# Shaping a minibinder against ribosome-binding factor A

A phenylalanine on a loop of ribosome-binding factor A, the target, touches both interface helices of a 76-residue minibinder. Around it lie a second phenylalanine, threonine-rich strands and, farther along, a helix with a hydrophobic face.

Target sequence: MPQGPRTERVGEGLREILAEAIHKLKDPRIGFVTITGVKVSRDLRVAWVSFTAFGDEAAKAGSRAALRSATPHLRHELGRQIRLKVVPELRFEEDDTLATGERIDRIIDRLHHEEGASHDA

Starting binder sequence: SEELRYQVLETFNAAMMLYYEQIRKGNIPATIALYKALKALQKIANDFAKGNEVDPAEIRRVLKESREVIAKVKAQ

Co-folded model of the target and the binder:
Amino acid sequence: MPQGPRTERVGEGLREILAEAIHKLKDPRIGFVTITGVKVSRDLRVAWVSFTAFGDEAAKAGSRAALRSATPHLRHELGRQIRLKVVPELRFEEDDTLATGERIDRIIDRLHHEEGASHDA
Amino acid sequence: SEELRYQVLETFNAAMMLYYEQIRKGNIPATIALYKALKALQKIANDFAKGNEVDPAEIRRVLKESREVIAKVKAQ
């Protein structure tokens, strides 16, 4: 989703607030997670919050459940700290870019072969 | 330690943000360097999540290398 300068600033501000709030969550299901990005709609009513969870599938599932359960609390914390007229609705999205990066791996491997092949082949 | 765990997450986040940007720009060398850094950081973070011990010297090495990649990409 394309971002303008204002929505980029709002997104980064939200990311900082959310990262701290998530760090303070006391839900025992919350595992090892990080917020990798926040994008906001042009009208600032929706925020897509990208996160990465670590560990095995059980740990990741626990983290997903904890974030879902914490969504109202996290939105409340945003409302206390942001200066927007409307607090955006939060949409958590798991960032699986590295998990689905098989194409990138092949590109990397091919480039290494081409660089080496210019001298070895 | 708790400090090294936090640094791994922060460095992962910074690298991931740049990685998205470099993919969008088509900057292949930067994308490759950031991907390698992200995979190394991910391995450490997964070990932390499993409760595994990770050699602090290894963590510091990966952090140093990853931060160098990040700095180099930002300077472009």

That central residue is target F54, and its aromatic neighbour is F32. All structures and outcomes here are computed, with no experiment to confirm them. Each mutant is made from, and compared with, the working design, meaning the best one so far.

## The strands and the F54 loop

Binder N13, on helix 1, only grazes target R15, T34, I35 and T36. True or false: the N13→A mutant and the starting design are predicted to bind about equally?

False; the mutant is predicted to bind far better and becomes the working design. Alanine itself makes little contact, but binder E10 gains a salt bridge with target R15, binder F12 reaches target T36, and the binder's L9 backbone hydrogen-bonds to target T34. The smaller side chain probably lets the helix settle against the strand.

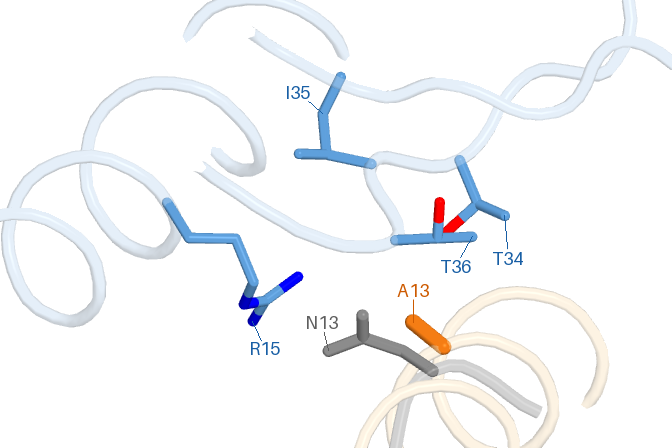
N13→A, with the old side chain gray, the new one orange, and target R15, T34, I35 and T36 blue. Throughout, dashed lines are the polar contacts of just the one model drawn; a bond that most other predictions lack is treated as absent in the text.

Binder N46, on helix 2, rests on target F54 and hydrogen-bonds to the G55 backbone. What does N46→Q do to the interaction?

Nothing notable; the predicted interaction holds, and N46 stays. Glutamine makes both contacts, suggesting room for a longer amide.

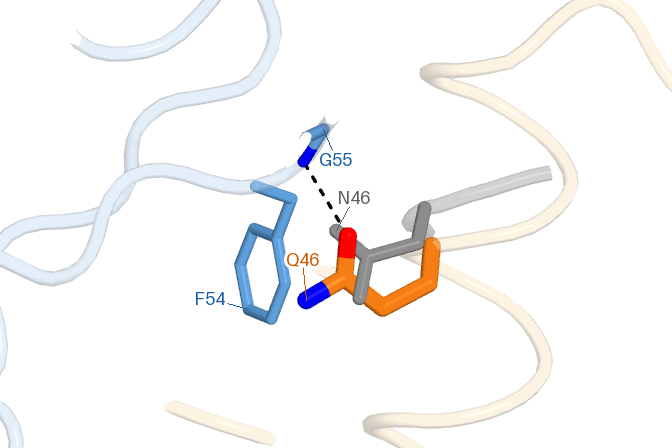
N46→Q beside target F54 and G55.

Binder E10 pairs with target R15, while binder F12 lies across target T34, T36, T52, F54 and L98. If we make E10→D/F12→D, do we lose affinity?

Yes, predicted affinity falls. D10 has no steady partner, and D12 makes only a hydrogen bond to target T34. Losing the ring's broad packing is a likely cause, though the two changes are not tested separately.

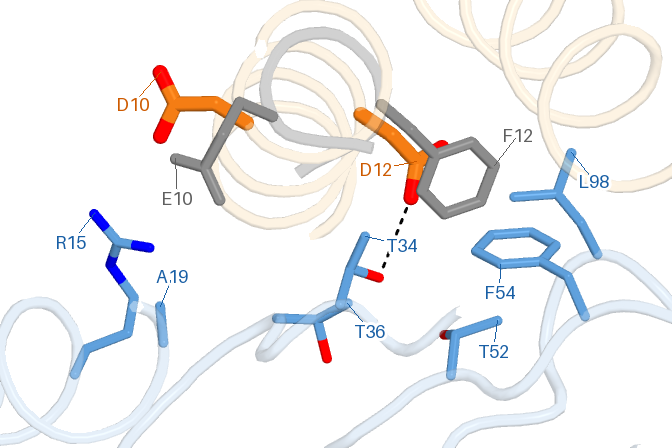
E10→D/F12→D with target R15, T34, T36, T52, F54 and L98.

Binder L9 touches target F32, T34 and F54, and its backbone hydrogen-bonds to T34. Is it true that the L9→D mutant and the working design should bind about equally in the prediction?

True, they are predicted about equal, so leucine stays. Aspartate gives up target F54 but hydrogen-bonds to H23 and T34, while binder V8 meets target F32. These gains may offset the lost hydrophobic contact.

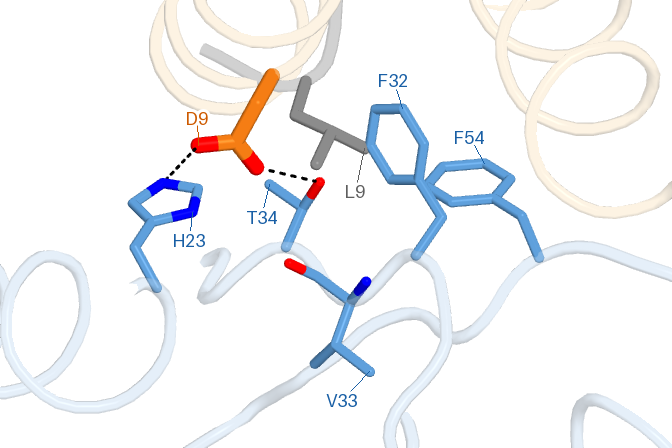
L9→D among target H23, F32, T34 and F54.

Binder R5 and L9 both lean on target F32, with L9 also reaching T34 and F54. What does R5→V/L9→F do to the interaction?

It greatly loosens the modelled interaction. Both new residues touch only target F32, and binder E10 loses its salt bridge. The ring may be too bulky for position 9, although R5→V could share the blame.

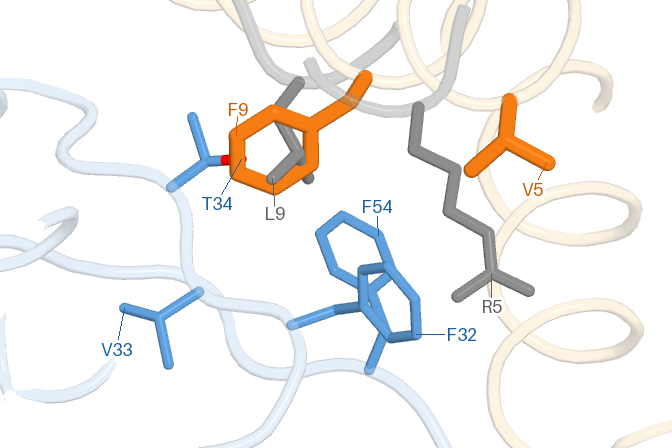
R5→V/L9→F near target F32, V33, T34 and F54.

## The outlying helix and the aromatic centre

Binder I28, on helix 2, touches L111 on a target helix. If we make I28→V, do we lose affinity?

No, predicted affinity is kept, and the working design is unchanged. Valine still reaches target L111, so the extra carbon seems to add little.

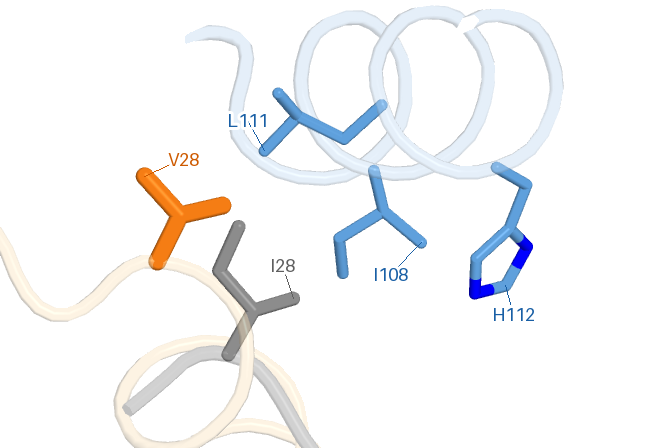
I28→V facing target I108, L111 and H112.

Binder F12 spans the target's strand threonines, F54 and L98, and binder A45 also touches F54. True or false: F12→I/A45→Y leaves predicted binding about equal?

False; the mutant is predicted to bind far worse. It cannot be placed reliably on the target, so no contacts explain the result. Plausibly, isoleucine leaves a gap or tyrosine crowds target F54.

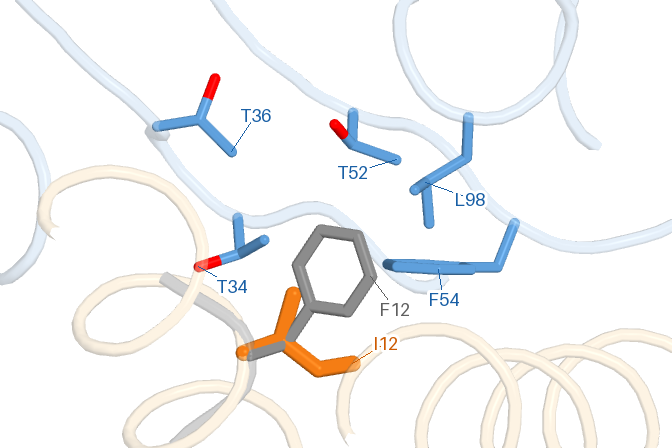
F12→I, with the mutant laid onto the earlier design's pose, near target T34, T36, T52, F54 and L98.

Binder L9 sits among target F32, T34 and F54. What does L9→Y alone do to the interaction?

It loosens the predicted interaction sharply. Tyrosine touches both target phenylalanines but loses the packing and backbone hydrogen bond with T34, and binder M17 leaves target R15. As with phenylalanine here, a large ring probably holds helix 1 off the strand.

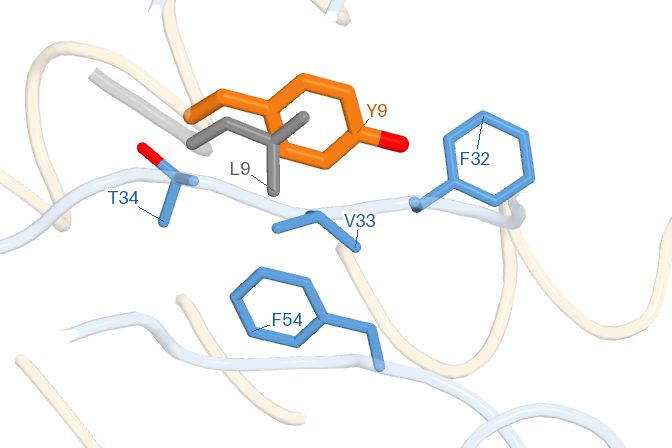
L9→Y beside target F32, V33, T34 and F54.

## The rim of the site

Binder N46 contacts target F54 and hydrogen-bonds to the G55 backbone. Does N46→W cost affinity?

Yes, computed affinity falls. Tryptophan merely rests against target G55. Since glutamine keeps the hydrogen bond and is tolerated, this loop seems to prefer a polar partner to a bulky ring.

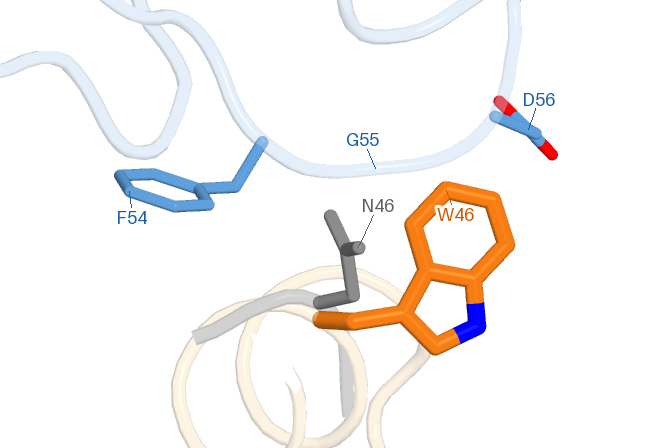
N46→W at target F54, G55 and D56.

Binder Y6 lies against target H23. True or false: the Y6→R mutant and the working design are expected to bind about equally?

True, predicted binding is about equal, and tyrosine stays. Arginine finds no lasting partner, and the salt bridge from binder E10 to target R15 disappears. Neither lost contact appears essential.

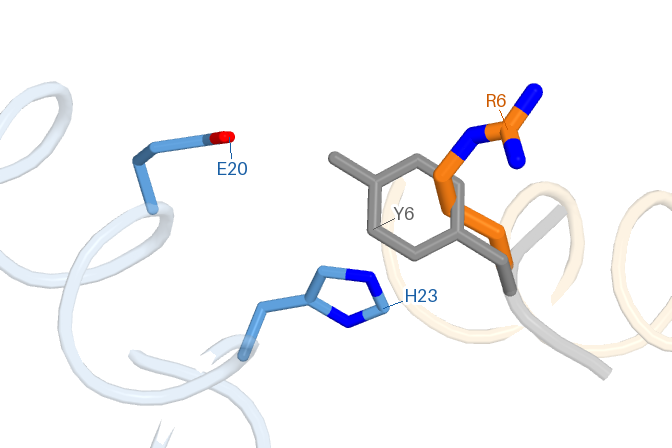
Y6→R near target E20 and H23.

Binder M17 touches target R15 and T36. If we make M17→W, do we lose affinity?

Yes, predicted affinity drops. Tryptophan keeps those contacts and adds target E12 and G37, while binder E10 loses its salt bridge. Y6→R tolerates that same loss, so an awkward fit of the rigid ring may matter more. Touching more residues need not help.

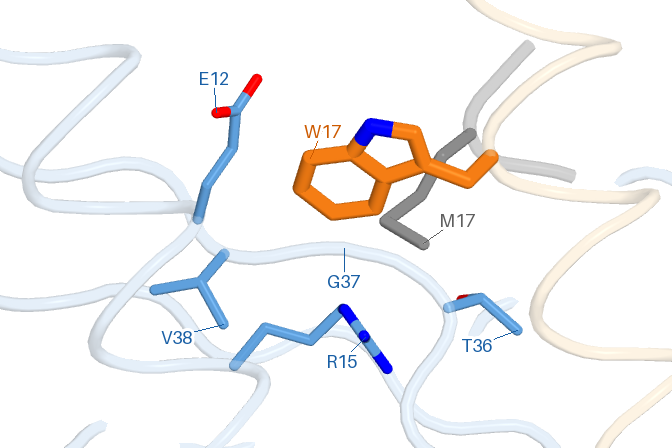
M17→W with target E12, R15, T36 and G37.

## The face between F32 and L98

Binder F12 and A45 both contact target F54, and F12 also covers the strand threonines and L98. What does F12→I/A45→D do to the interaction?

It weakens the predicted interaction severely, leaving no trustworthy arrangement from which to read contacts. Both mutants containing F12→I fare badly, but each also replaces A45, and a charge beside target F54 could be costly in itself.

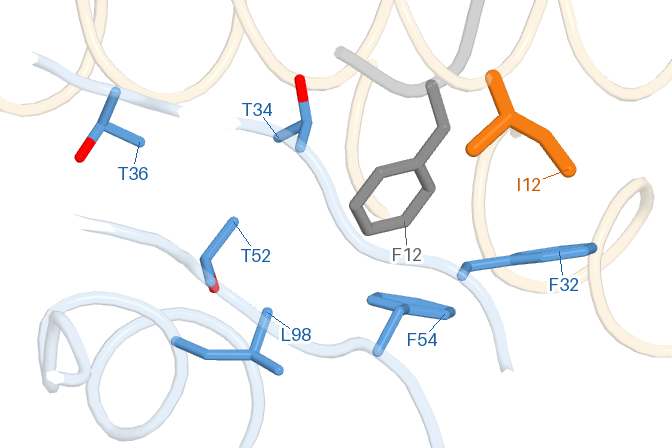
F12→I among target F32, T34, T36, T52, F54 and L98.

Binder L9 meets target F32, T34 and F54, whereas binder P29 has no steady partner. True or false: the L9→N/P29→E mutant roughly matches the working design in predicted binding?

True, and neither change is kept. Asparagine loses target F54 but hydrogen-bonds to T34 and the V33 backbone, while E29 stays unengaged. As with aspartate, polar bonds seem to compensate for lost packing.

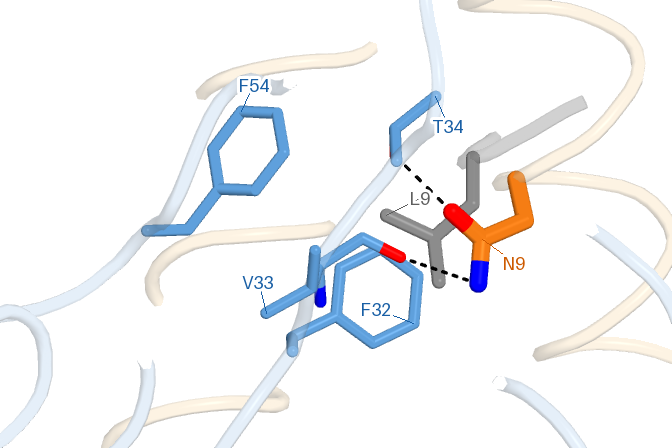
L9→N beside target F32, V33, T34 and F54.

Binder Y35 covers target L98, G101 and I104, and binder L38 also presses on L98. If we make Y35→R/L38→Y, do we lose affinity?

Yes, predicted affinity falls steeply. Arginine forms a salt bridge with target D105 and tyrosine touches T97, but both abandon L98. The charge pair probably cannot repay the lost hydrophobic packing, though each change's share is unknown.

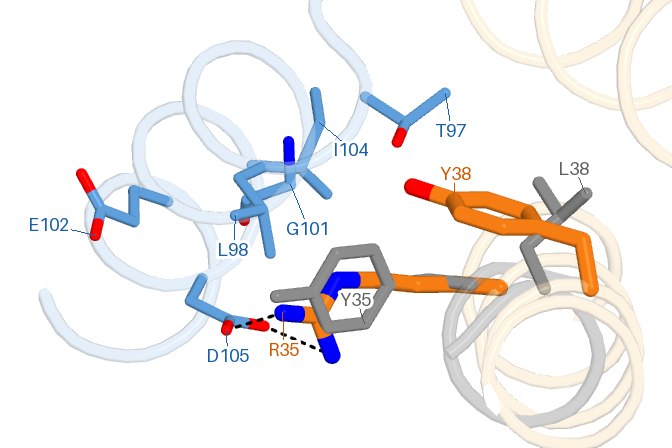
Y35→R/L38→Y with target T97, L98, G101, I104 and D105.

Binder L9 fills the space beside target F32, T34 and F54. What does L9→S do to the interaction?

It tightens the predicted interaction, and this mutant becomes the working design. Serine touches target F32 and hydrogen-bonds to T34. Binder R5 now bonds to the target's G31 backbone, while binder Y6 and V8 gain contacts with target E20 and F32, respectively. Aspartate and asparagine also bond to T34 yet only break even, so serine's smaller size may be what draws the helix in.

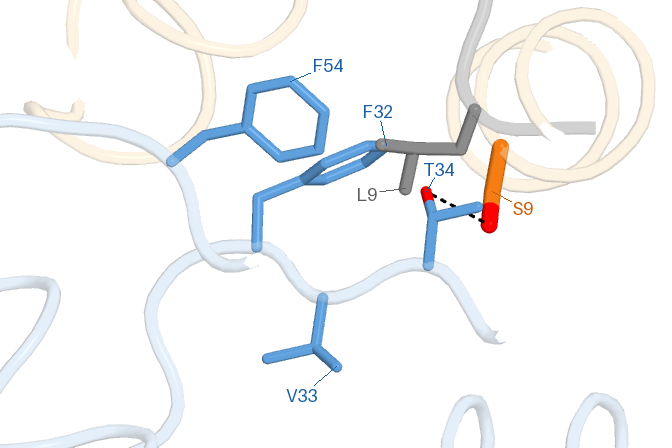
L9→S among target F32, V33, T34 and F54.

## The I104 helix and the acidic loops

Binder Y35 now rests on target L98 and I104. True or false: the Y35→I mutant and the working design are predicted to bind about equally?

True, so tyrosine stays. Isoleucine trades target L98 for I107 and keeps I104, which binder K39 also reaches. Hydrophobic contact with this helix apparently suffices without a ring.

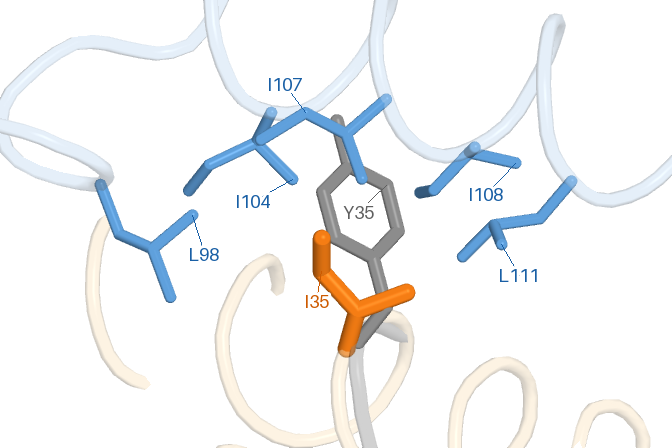
Y35→I, with the old binder laid onto the new pose, near target L98, I104 and I107.

Binder Y20 hydrogen-bonds to target D95 and T97, while binder K50 makes no stable contact. What does Y20→K/K50→N do to the interaction?

It tightens the modelled interaction, and both changes enter the working design. K20 forms a salt bridge with target D95, and N50 touches target G55 and hydrogen-bonds to the D56 backbone. Binder M16 and Y19 also settle on target T97. Adding a positive charge near one aspartate and removing one near another could both help, but neither is isolated.

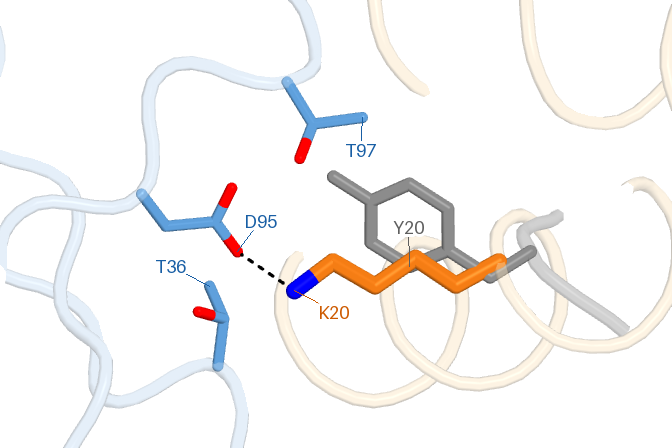
Y20→K with target T36, D95 and T97.

Binder G26 sits in a loop without a steady partner, and binder N46 touches target F54 and G55, bonding to the latter's backbone. If we make G26→A/N46→D, do we lose affinity?

No, predicted affinity is kept, though neither change is adopted. A26 remains unengaged, and aspartate loses target F54 but retains the G55 hydrogen bond. Asparagine and glutamine share that bond and tryptophan lacks it, so it is probably what this position contributes.

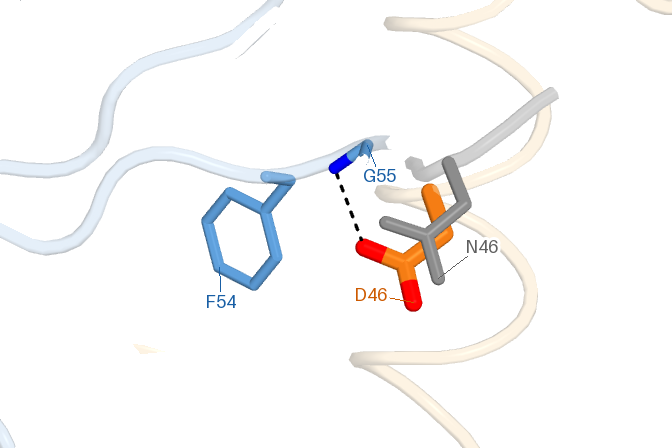
N46→D beside target F54 and G55.

## The whole interface

The best design overall carries L9→S/N13→A/Y20→K/K50→N. It is predicted to bind far better than the start, with a confidently modelled interface.

Final binder sequence: SEELRYQVSETFAAAMMLYKEQIRKGNIPATIALYKALKALQKIANDFANGNEVDPAEIRRVLKESREVIAKVKAQ

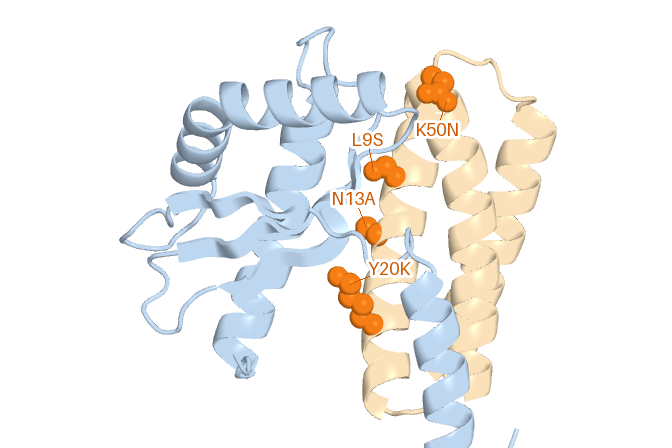
The final complex, with the target pale blue, the binder pale orange and side chains that differ from the start as orange spheres.

On binder helix 1, the predictions favor small residues facing the target's T34 strand: alanine at 13 and a hydrogen-bonding serine at 9. They also favor keeping binder F12 and A45 together around target F54, and hydrophobic side chains at binder 35 and 38 over target L98 and I104, although this evidence comes mostly from paired changes.

At the edges, they favor a polar residue at binder 46 that bonds to the target's G55 backbone, and the combination of lysine at 20, facing target D95, with asparagine at 50, facing the D56 backbone. Binder positions 6 and 28 tolerate the changes tried. The predictions argue against aromatic rings at 9, tryptophan at 17 or 46, and giving up hydrophobic packing around target F54 and L98 in exchange for charged contacts.